# Substitutions in a minibinder against a Streptomyces beta-hexosaminidase domain protein

The target is a beta-hexosaminidase bacterial type N-terminal domain-containing protein from Streptomyces.

Target sequence: MPAVAQEAQEPPPVTVPALTDWAPESGSYAFGADTRLVADSAVERRVAGTLADDLRAAGHGTVPVVRGGARTGDIVIDVRPGKASLGAEGYELHAGKRLSVTGATETGAFYGTRTLLQLLAQGDRVPAGRTVDVPRYQERGVGVCATAYEGLQGLGS

Starting binder sequence: QSYLTVEFTAGTVSELSAKALRVVLKAFGLPVPEEASKEEMARLLARLLENPANRRRVAERAARNLRGNGTVSLSRDGRIRMRVRQ

Predicted structure:
Amino acid sequence: MPAVAQEAQEPPPVTVPALTDWAPESGSYAFGADTRLVADSAVERRVAGTLADDLRAAGHGTVPVVRGGARTGDIVIDVRPGKASLGAEGYELHAGKRLSVTGATETGAFYGTRTLLQLLAQGDRVPAGRTVDVPRYQERGVGVCATAYEGLQGLGS
Amino acid sequence: QSYLTVEFTAGTVSELSAKALRVVLKAFGLPVPEEASKEEMARLLARLLENPANRRRVAERAARNLRGNGTVSLSRDGRIRMRVRQ
């Protein structure tokens, strides 16, 4: 029966930490020259601004941060306190015709953008699908204020 | 005042130490959690290096990120050599 084969062929994208809750969908998200970051609230715009800076540093060019409705190809940054199941550090990432990163807090949305950077480093296309990451383990060190990484910045002197 | 010097290809990333993997991924602009395992980091790095175009892209990123604090080179056969001031 043709209904049997689809899921066996699409492993989750490689990320750190590994995506444990990946639900694949058909198609892919495509990052390109027309990509925009959509963010409305002050909190969302802070996350988007940091992501835009990181995308430029990673060689993906200048990605504008805009307000308003999303269209195909956009990356949408959402911070929705009503999504309590995500908790203080969780996020949902959904890749399709557009890509969204949703947290219940600024920290959660920020963590989702870290995963996105890993995906985009692998190529301009992200396999379509969705994942929810609600970490319970100790802080990841990739927060807006944390510096748990041994950065290259401090080594040059 | 010391340097970390590493040399690797997509096929040899598993030979790098966890500390070296973390330094390399950060130079490529990919912050990873402090708790990331050696295996997870090696898989991500190997995945990045499978595509020749990606190798050039990440080497260019590292050159920008290391400005003054290290060097990176990419050979025609996909070997990356990186020297990072510790």

Every structure and outcome described here is a computed prediction, and none is an experimental measurement.

## 1. Pro33Ser

Problem: Might the Pro33Ser variant of the starting binder be expected to bind the target more poorly?

Solution: Yes, far poorer binding is expected. In the binder's loop, Pro33 rests against target Val16 and Pro17, whereas the serine design finds no reliable placement. Proline probably supplies both nonpolar surface and stiffness. The starting binder remains the template, the best design so far.

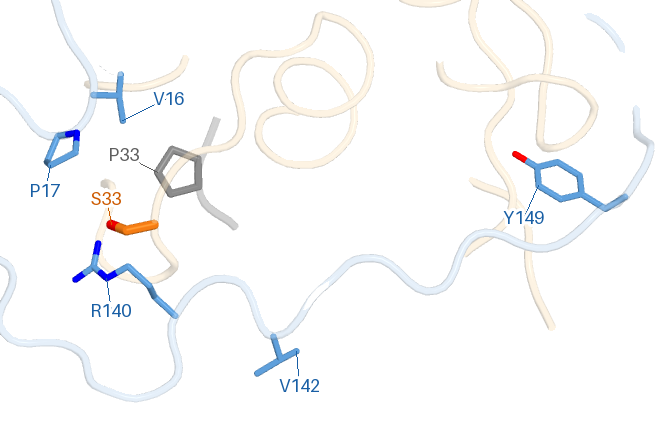
Pro33Ser is shown with the old side chain gray, the new one orange, and target residues including Val16, Pro17 and Tyr149 blue. Only one of the repeated predictions is pictured each time, with dashes for its possible hydrogen bonds; the text counts only contacts that most of the models share.

## 2. Arg57His

Problem: What happens to predicted affinity when Arg57His is introduced into the binder?

Solution: It falls sharply. Arg57, in the binder's third helix, forms a salt bridge with target Asp124. Histidine is shorter and mostly uncharged, which may explain why no convincing complex emerges.

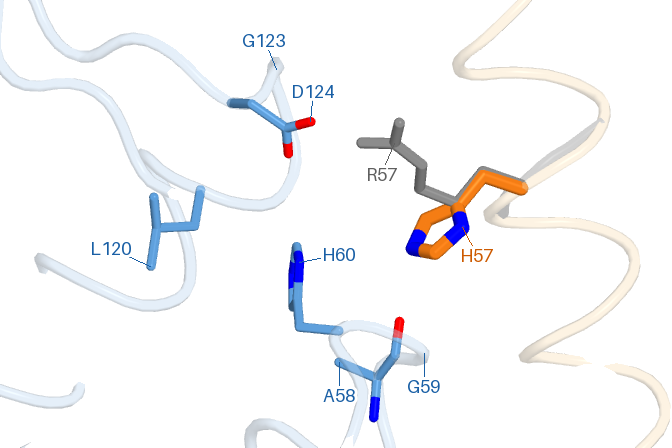
Arg57His is laid onto the template's pose near target Ala58, Leu120 and Asp124.

## 3. Leu30Arg/Arg43Lys/Arg47Val

Problem: Is Leu30Arg/Arg43Lys/Arg47Val predicted to improve on the template?

Solution: No, it is a large step backward. In the template, loop residue Leu30 grazes target Leu117 and Ala121. On the binder's second helix, Arg43 brushes target Val14, while Arg47 contacts Val14 and hydrogen-bonds to target Gln122. The variant cannot be placed reliably, and no single substitution can be blamed.

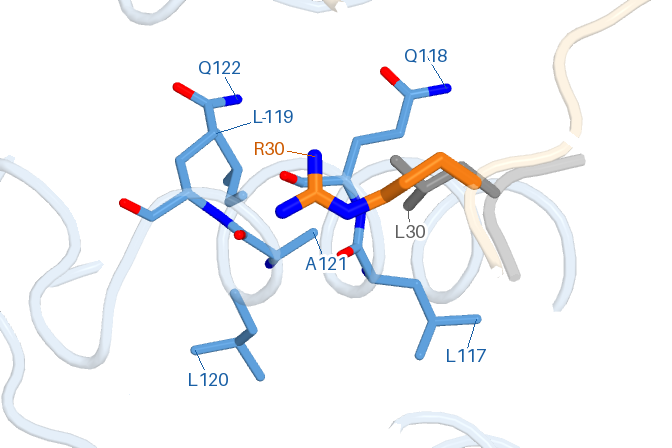
Leu30Arg is laid onto the template's pose near target Leu117, Gln118 and Ala121.

## 4. Leu48Met

Problem: After Leu48Met, how well is this binder expected to bind?

Solution: Probably better than before. On the binder's second helix, Leu48 touches target Ala121, and the longer, flexible methionine also reaches target Gln122, perhaps fitting this helix end better. Binder Arg61 gains contact with target Gly59 and His60, although Arg47 loses its hydrogen bond and the binder's loop loses some packing. This design becomes the template.

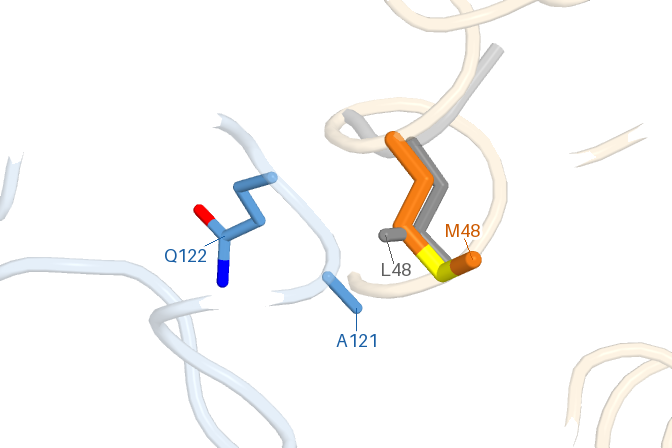
Leu48Met is shown beside target Ala121 and Gln122.

## 5. Arg43Asp

Problem: Might the Arg43Asp variant be expected to bind more poorly?

Solution: Yes, poorer binding is expected. Binder Arg43 now lies against target Val14, which aspartate scarcely reaches. Arginine's long hydrocarbon stem probably suits this nonpolar neighbor better than a short, charged side chain does.

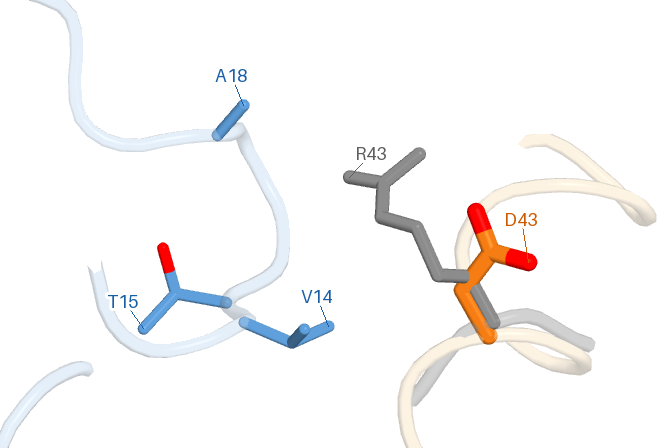
Arg43Asp is shown beside target Val14, Thr15 and Ala18.

## 6. Pro33Ser

Problem: What happens to predicted affinity when Pro33Ser enters the template carrying Met48?

Solution: It falls steeply. Proline sits against target Val16 and Tyr149, but serine keeps no lasting contact and the binder shifts position. Losses in two backgrounds suggest that the ring itself matters.

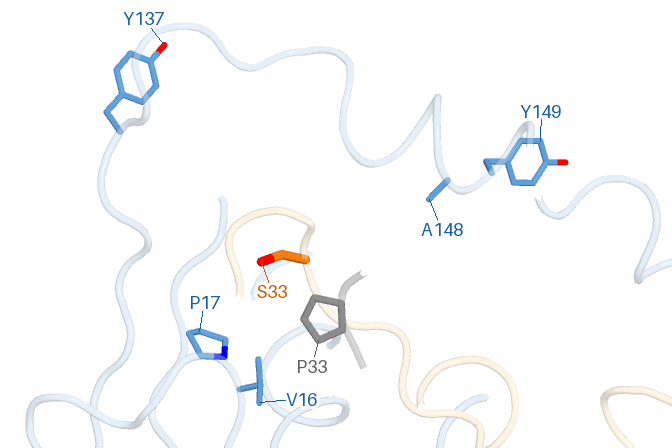
Pro33Ser is shown near target Val16, Pro17 and Tyr149.

## 7. Arg61Gln

Problem: Is Arg61Gln predicted to improve on the template?

Solution: Yes, it is a large improvement. On the binder's third helix, Arg61 contacts target Ala58, Gly59 and His60, hydrogen-bonding to the histidine. Glutamine instead settles against target Ala57, Ala58 and Gly59, while binder Arg57 gains hydrogen bonds to the backbone of target Ala58 and Ala121. A smaller, neutral side chain may let the helix seat better against these small residues. The template now carries Met48 and Gln61.

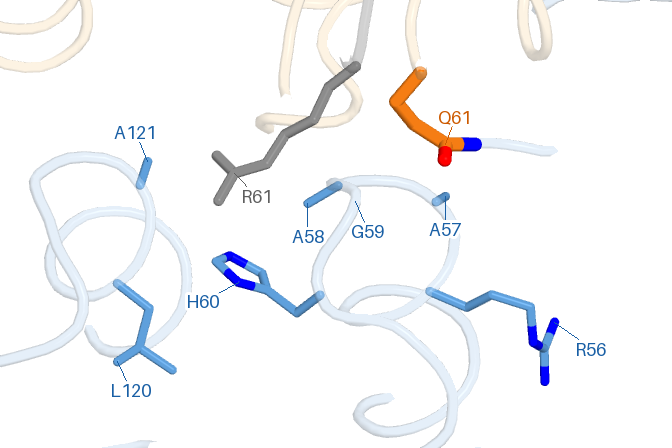
Arg61Gln is shown beside target Ala57, Ala58, Gly59 and His60.

## 8. Leu30Val

Problem: After Leu30Val, how well is this binder expected to bind?

Solution: Probably far less well than before. Binder Leu30 now leans on target helix residues Leu117, Gln118 and Ala121, and the valine design has no dependable pose. In this background, valine may be too short to maintain that packing.

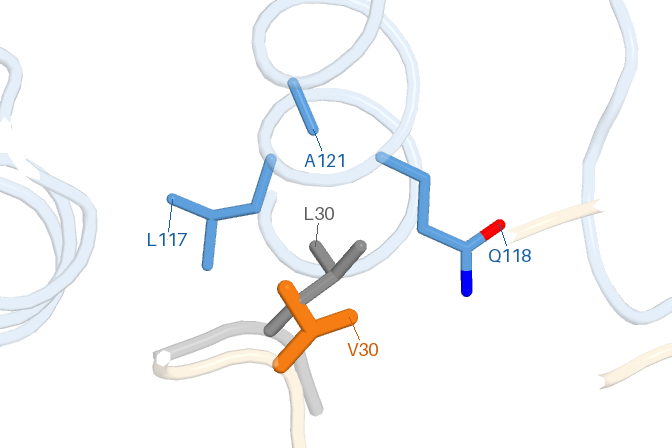
Leu30Val is laid onto the template's pose beside target Leu117, Gln118 and Ala121.

## 9. Glu40Ile

Problem: Might the Glu40Ile variant be expected to bind more poorly?

Solution: Yes, far poorer binding is expected. Glu40, on the binder's second helix, touches target Val16, and isoleucine leaves the complex uncertain. That contact does not explain the loss, since isoleucine would ordinarily suit a valine neighbor.

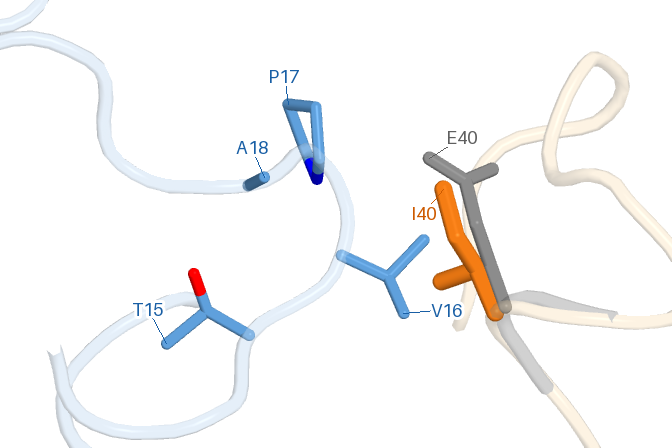
Glu40Ile is laid onto the template's pose near target Thr15, Val16 and Pro17.

## 10. Val32Trp

Problem: What happens to predicted affinity when Val32Trp is introduced?

Solution: It drops a long way. In the binder's loop, Val32 only skims target Gln118, Ala148 and Tyr149. Tryptophan yields no credible docking, possibly because its large ring cannot fit between loop and target.

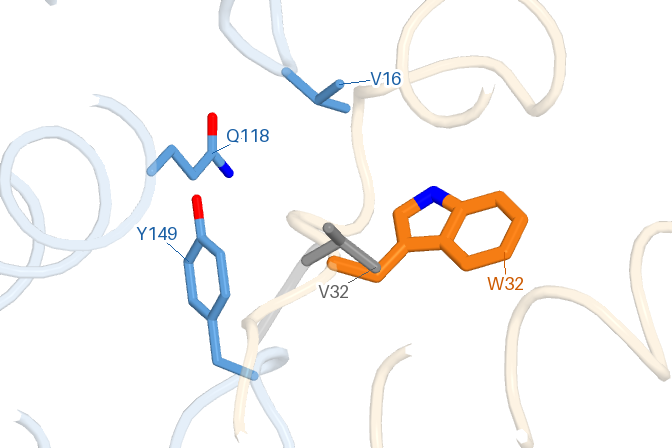
Val32Trp is laid onto the template's pose near target Val16, Gln118 and Tyr149.

## 11. Leu30Val/Glu34Arg/Ala53Arg

Problem: Is Leu30Val/Glu34Arg/Ala53Arg predicted to improve on the template?

Solution: No, it is a large step backward. In the template's loop, Leu30 meets the target helix and Glu34 touches target Ala148, while Ala53 in the binder's third helix has no consistent partner. The variant's placement is unresolved. Leu30Val is harmful alone, but its share here cannot be separated.

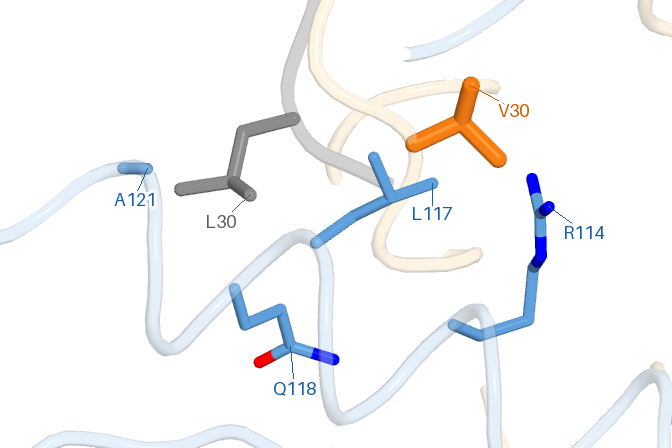
Leu30Val is shown near target Arg114, Leu117, Gln118 and Ala121.

## 12. Leu30Val/Glu34Arg/Glu40Asp

Problem: After Leu30Val/Glu34Arg/Glu40Asp, how well is this binder expected to bind?

Solution: Probably better than before. Val30 keeps contact with target Gln118 and Ala121 but gives up Leu117, and Asp40 still touches target Val16. Arg34 lies against target Thr147 and makes a backbone-to-backbone hydrogen bond with Ala148. Target Glu150 gains a similar bond with binder Val32 and a salt bridge with binder Arg22.

This added grip may offset the shorter side chain at position 30. Design 11 differs at both positions 40 and 53, so no one substitution earns the credit. All three pass into the template.

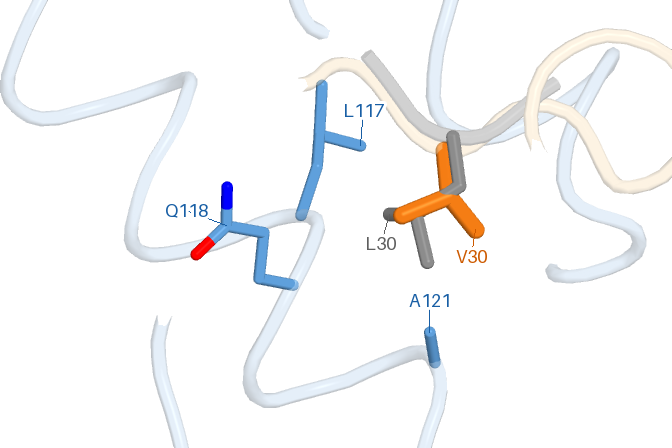
Leu30Val is shown beside target Leu117, Gln118 and Ala121.

## 13. Val32Leu

Problem: Might the Val32Leu variant be expected to bind more poorly?

Solution: No; predicted binding is similar. Leucine keeps the backbone hydrogen bond with target Glu150 and reaches target Val16, but binder Val30 loses its packing against target Gln118 and Ala121. Gain and loss may cancel, and the template keeps Val32.

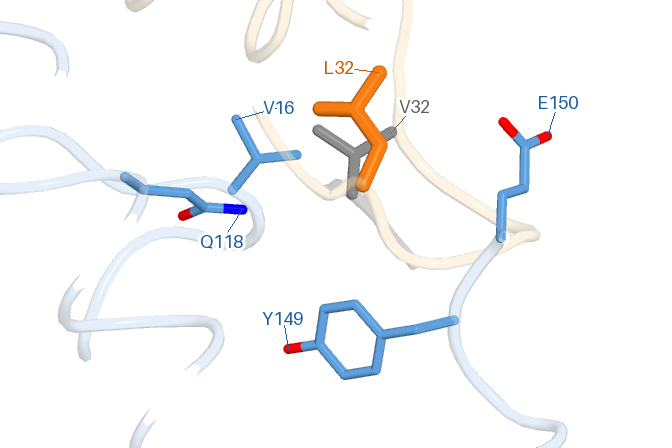
Val32Leu is shown near target Val16, Tyr149 and Glu150.

## 14. Arg57Leu

Problem: What happens to predicted affinity when Arg57Leu is introduced?

Solution: It falls sharply. Binder Arg57 hydrogen-bonds to the backbone of target Ala58, Leu120 and Ala121, linking two helix ends. Leucine's side chain cannot donate hydrogen bonds, which probably explains why the design has no settled pose.

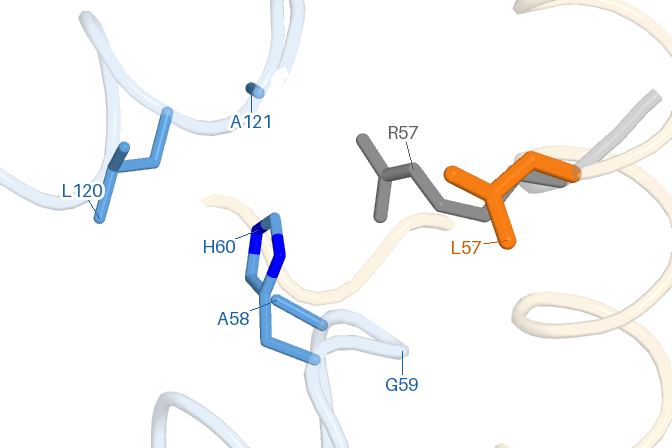
Arg57Leu is laid onto the template's pose near target Ala58, Leu120 and Ala121.

## 15. Val32Ser

Problem: Is Val32Ser predicted to improve on the template?

Solution: No, the two are roughly equal. Valine's backbone hydrogen bond with target Glu150 gives way to faint contact with target Gln118, Tyr149 and Glu150. Neither that bond nor a nonpolar side chain appears essential here. The template is unchanged.

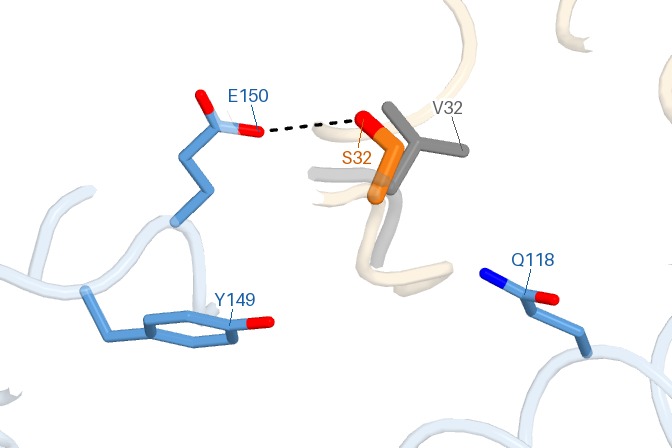
Val32Ser is shown beside target Gln118, Tyr149 and Glu150.

## 16. Lys26Arg

Problem: After Lys26Arg, how well is this binder expected to bind?

Solution: Probably about as well as before. On the binder's first helix, Lys26 rests on target Leu155, whereas arginine hydrogen-bonds to the backbone of target Gly151. This looks like an even trade between long, positive side chains, and Lys26 stays.

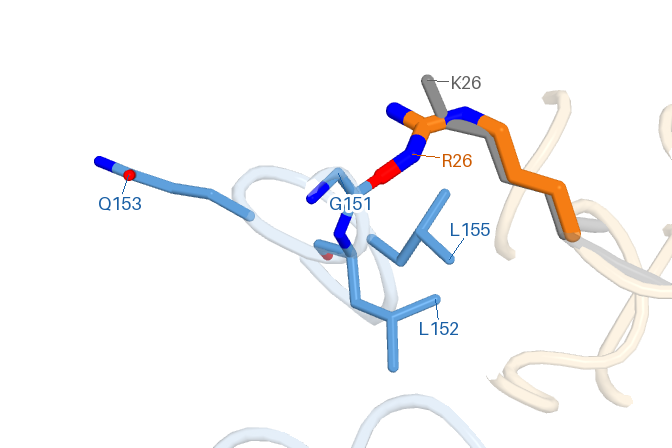
Lys26Arg is shown near target Gly151 and Leu155.

## 17. Met48Phe

Problem: Might the Met48Phe variant be expected to bind more poorly?

Solution: Yes, far poorer binding is expected. Binder Met48 fits against target Ala121 and Gln122, while phenylalanine gives no trustworthy complex. Its rigid ring is probably too bulky for a space that accepts leucine and favors methionine.

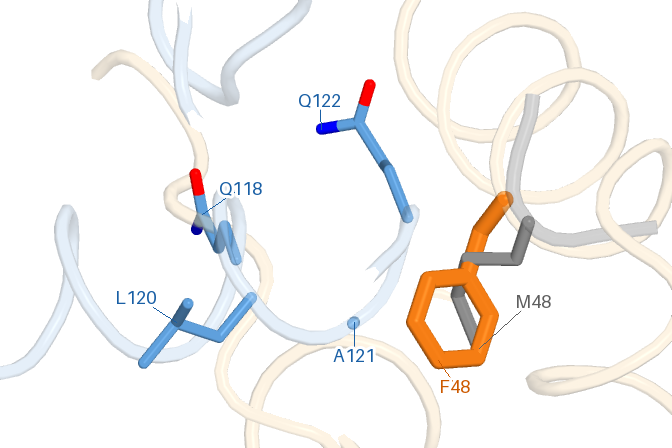
Met48Phe is laid onto the template's pose near target Ala121 and Gln122.

## What this target wants from a binder

The best overall is design 12, which carries Leu30Val/Glu34Arg/Glu40Asp/Leu48Met/Arg61Gln. Its interface is modelled with confidence, and it is predicted to bind far better than the start.

Final binder sequence: QSYLTVEFTAGTVSELSAKALRVVLKAFGVPVPREASKEDMARLLARMLENPANRRRVAEQAARNLRGNGTVSLSRDGRIRMRVRQ

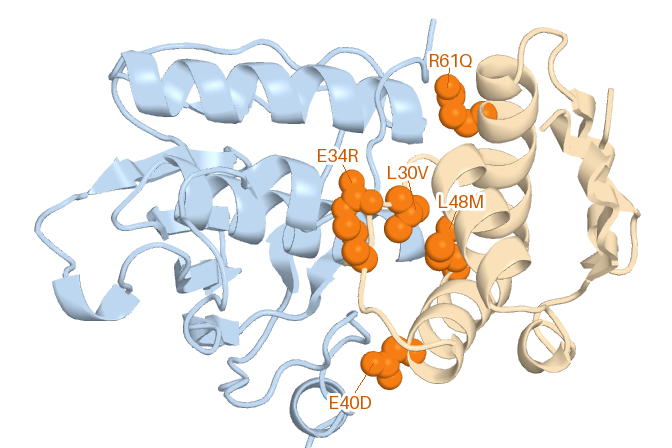
The final complex is shown with the target pale blue, the binder pale orange, and side chains that differ from the start as orange spheres.

On the binder's third helix, the predictions favor arginine at 57, donating hydrogen bonds to the target backbone at Ala58, Leu120 and Ala121, and neutral glutamine at 61. On the second helix, they favor flexible methionine at 48 against target Ala121 and Gln122, and a long side chain at 43 against target Val14.

In the binder's loop, they favor proline at 33 against target Val16 and Tyr149. Binder Val30 is favored only in combination with Arg34 and Asp40, where the loop pairs with the target backbone at Ala148 and Glu150. There, binder position 32 accepts valine, leucine or serine, and position 26 accepts lysine or arginine.

The predictions argue against aromatic bulk at binder positions 32 and 48, serine at 33, isoleucine at 40, aspartate at 43, histidine or leucine at 57, and Leu30Val on its own.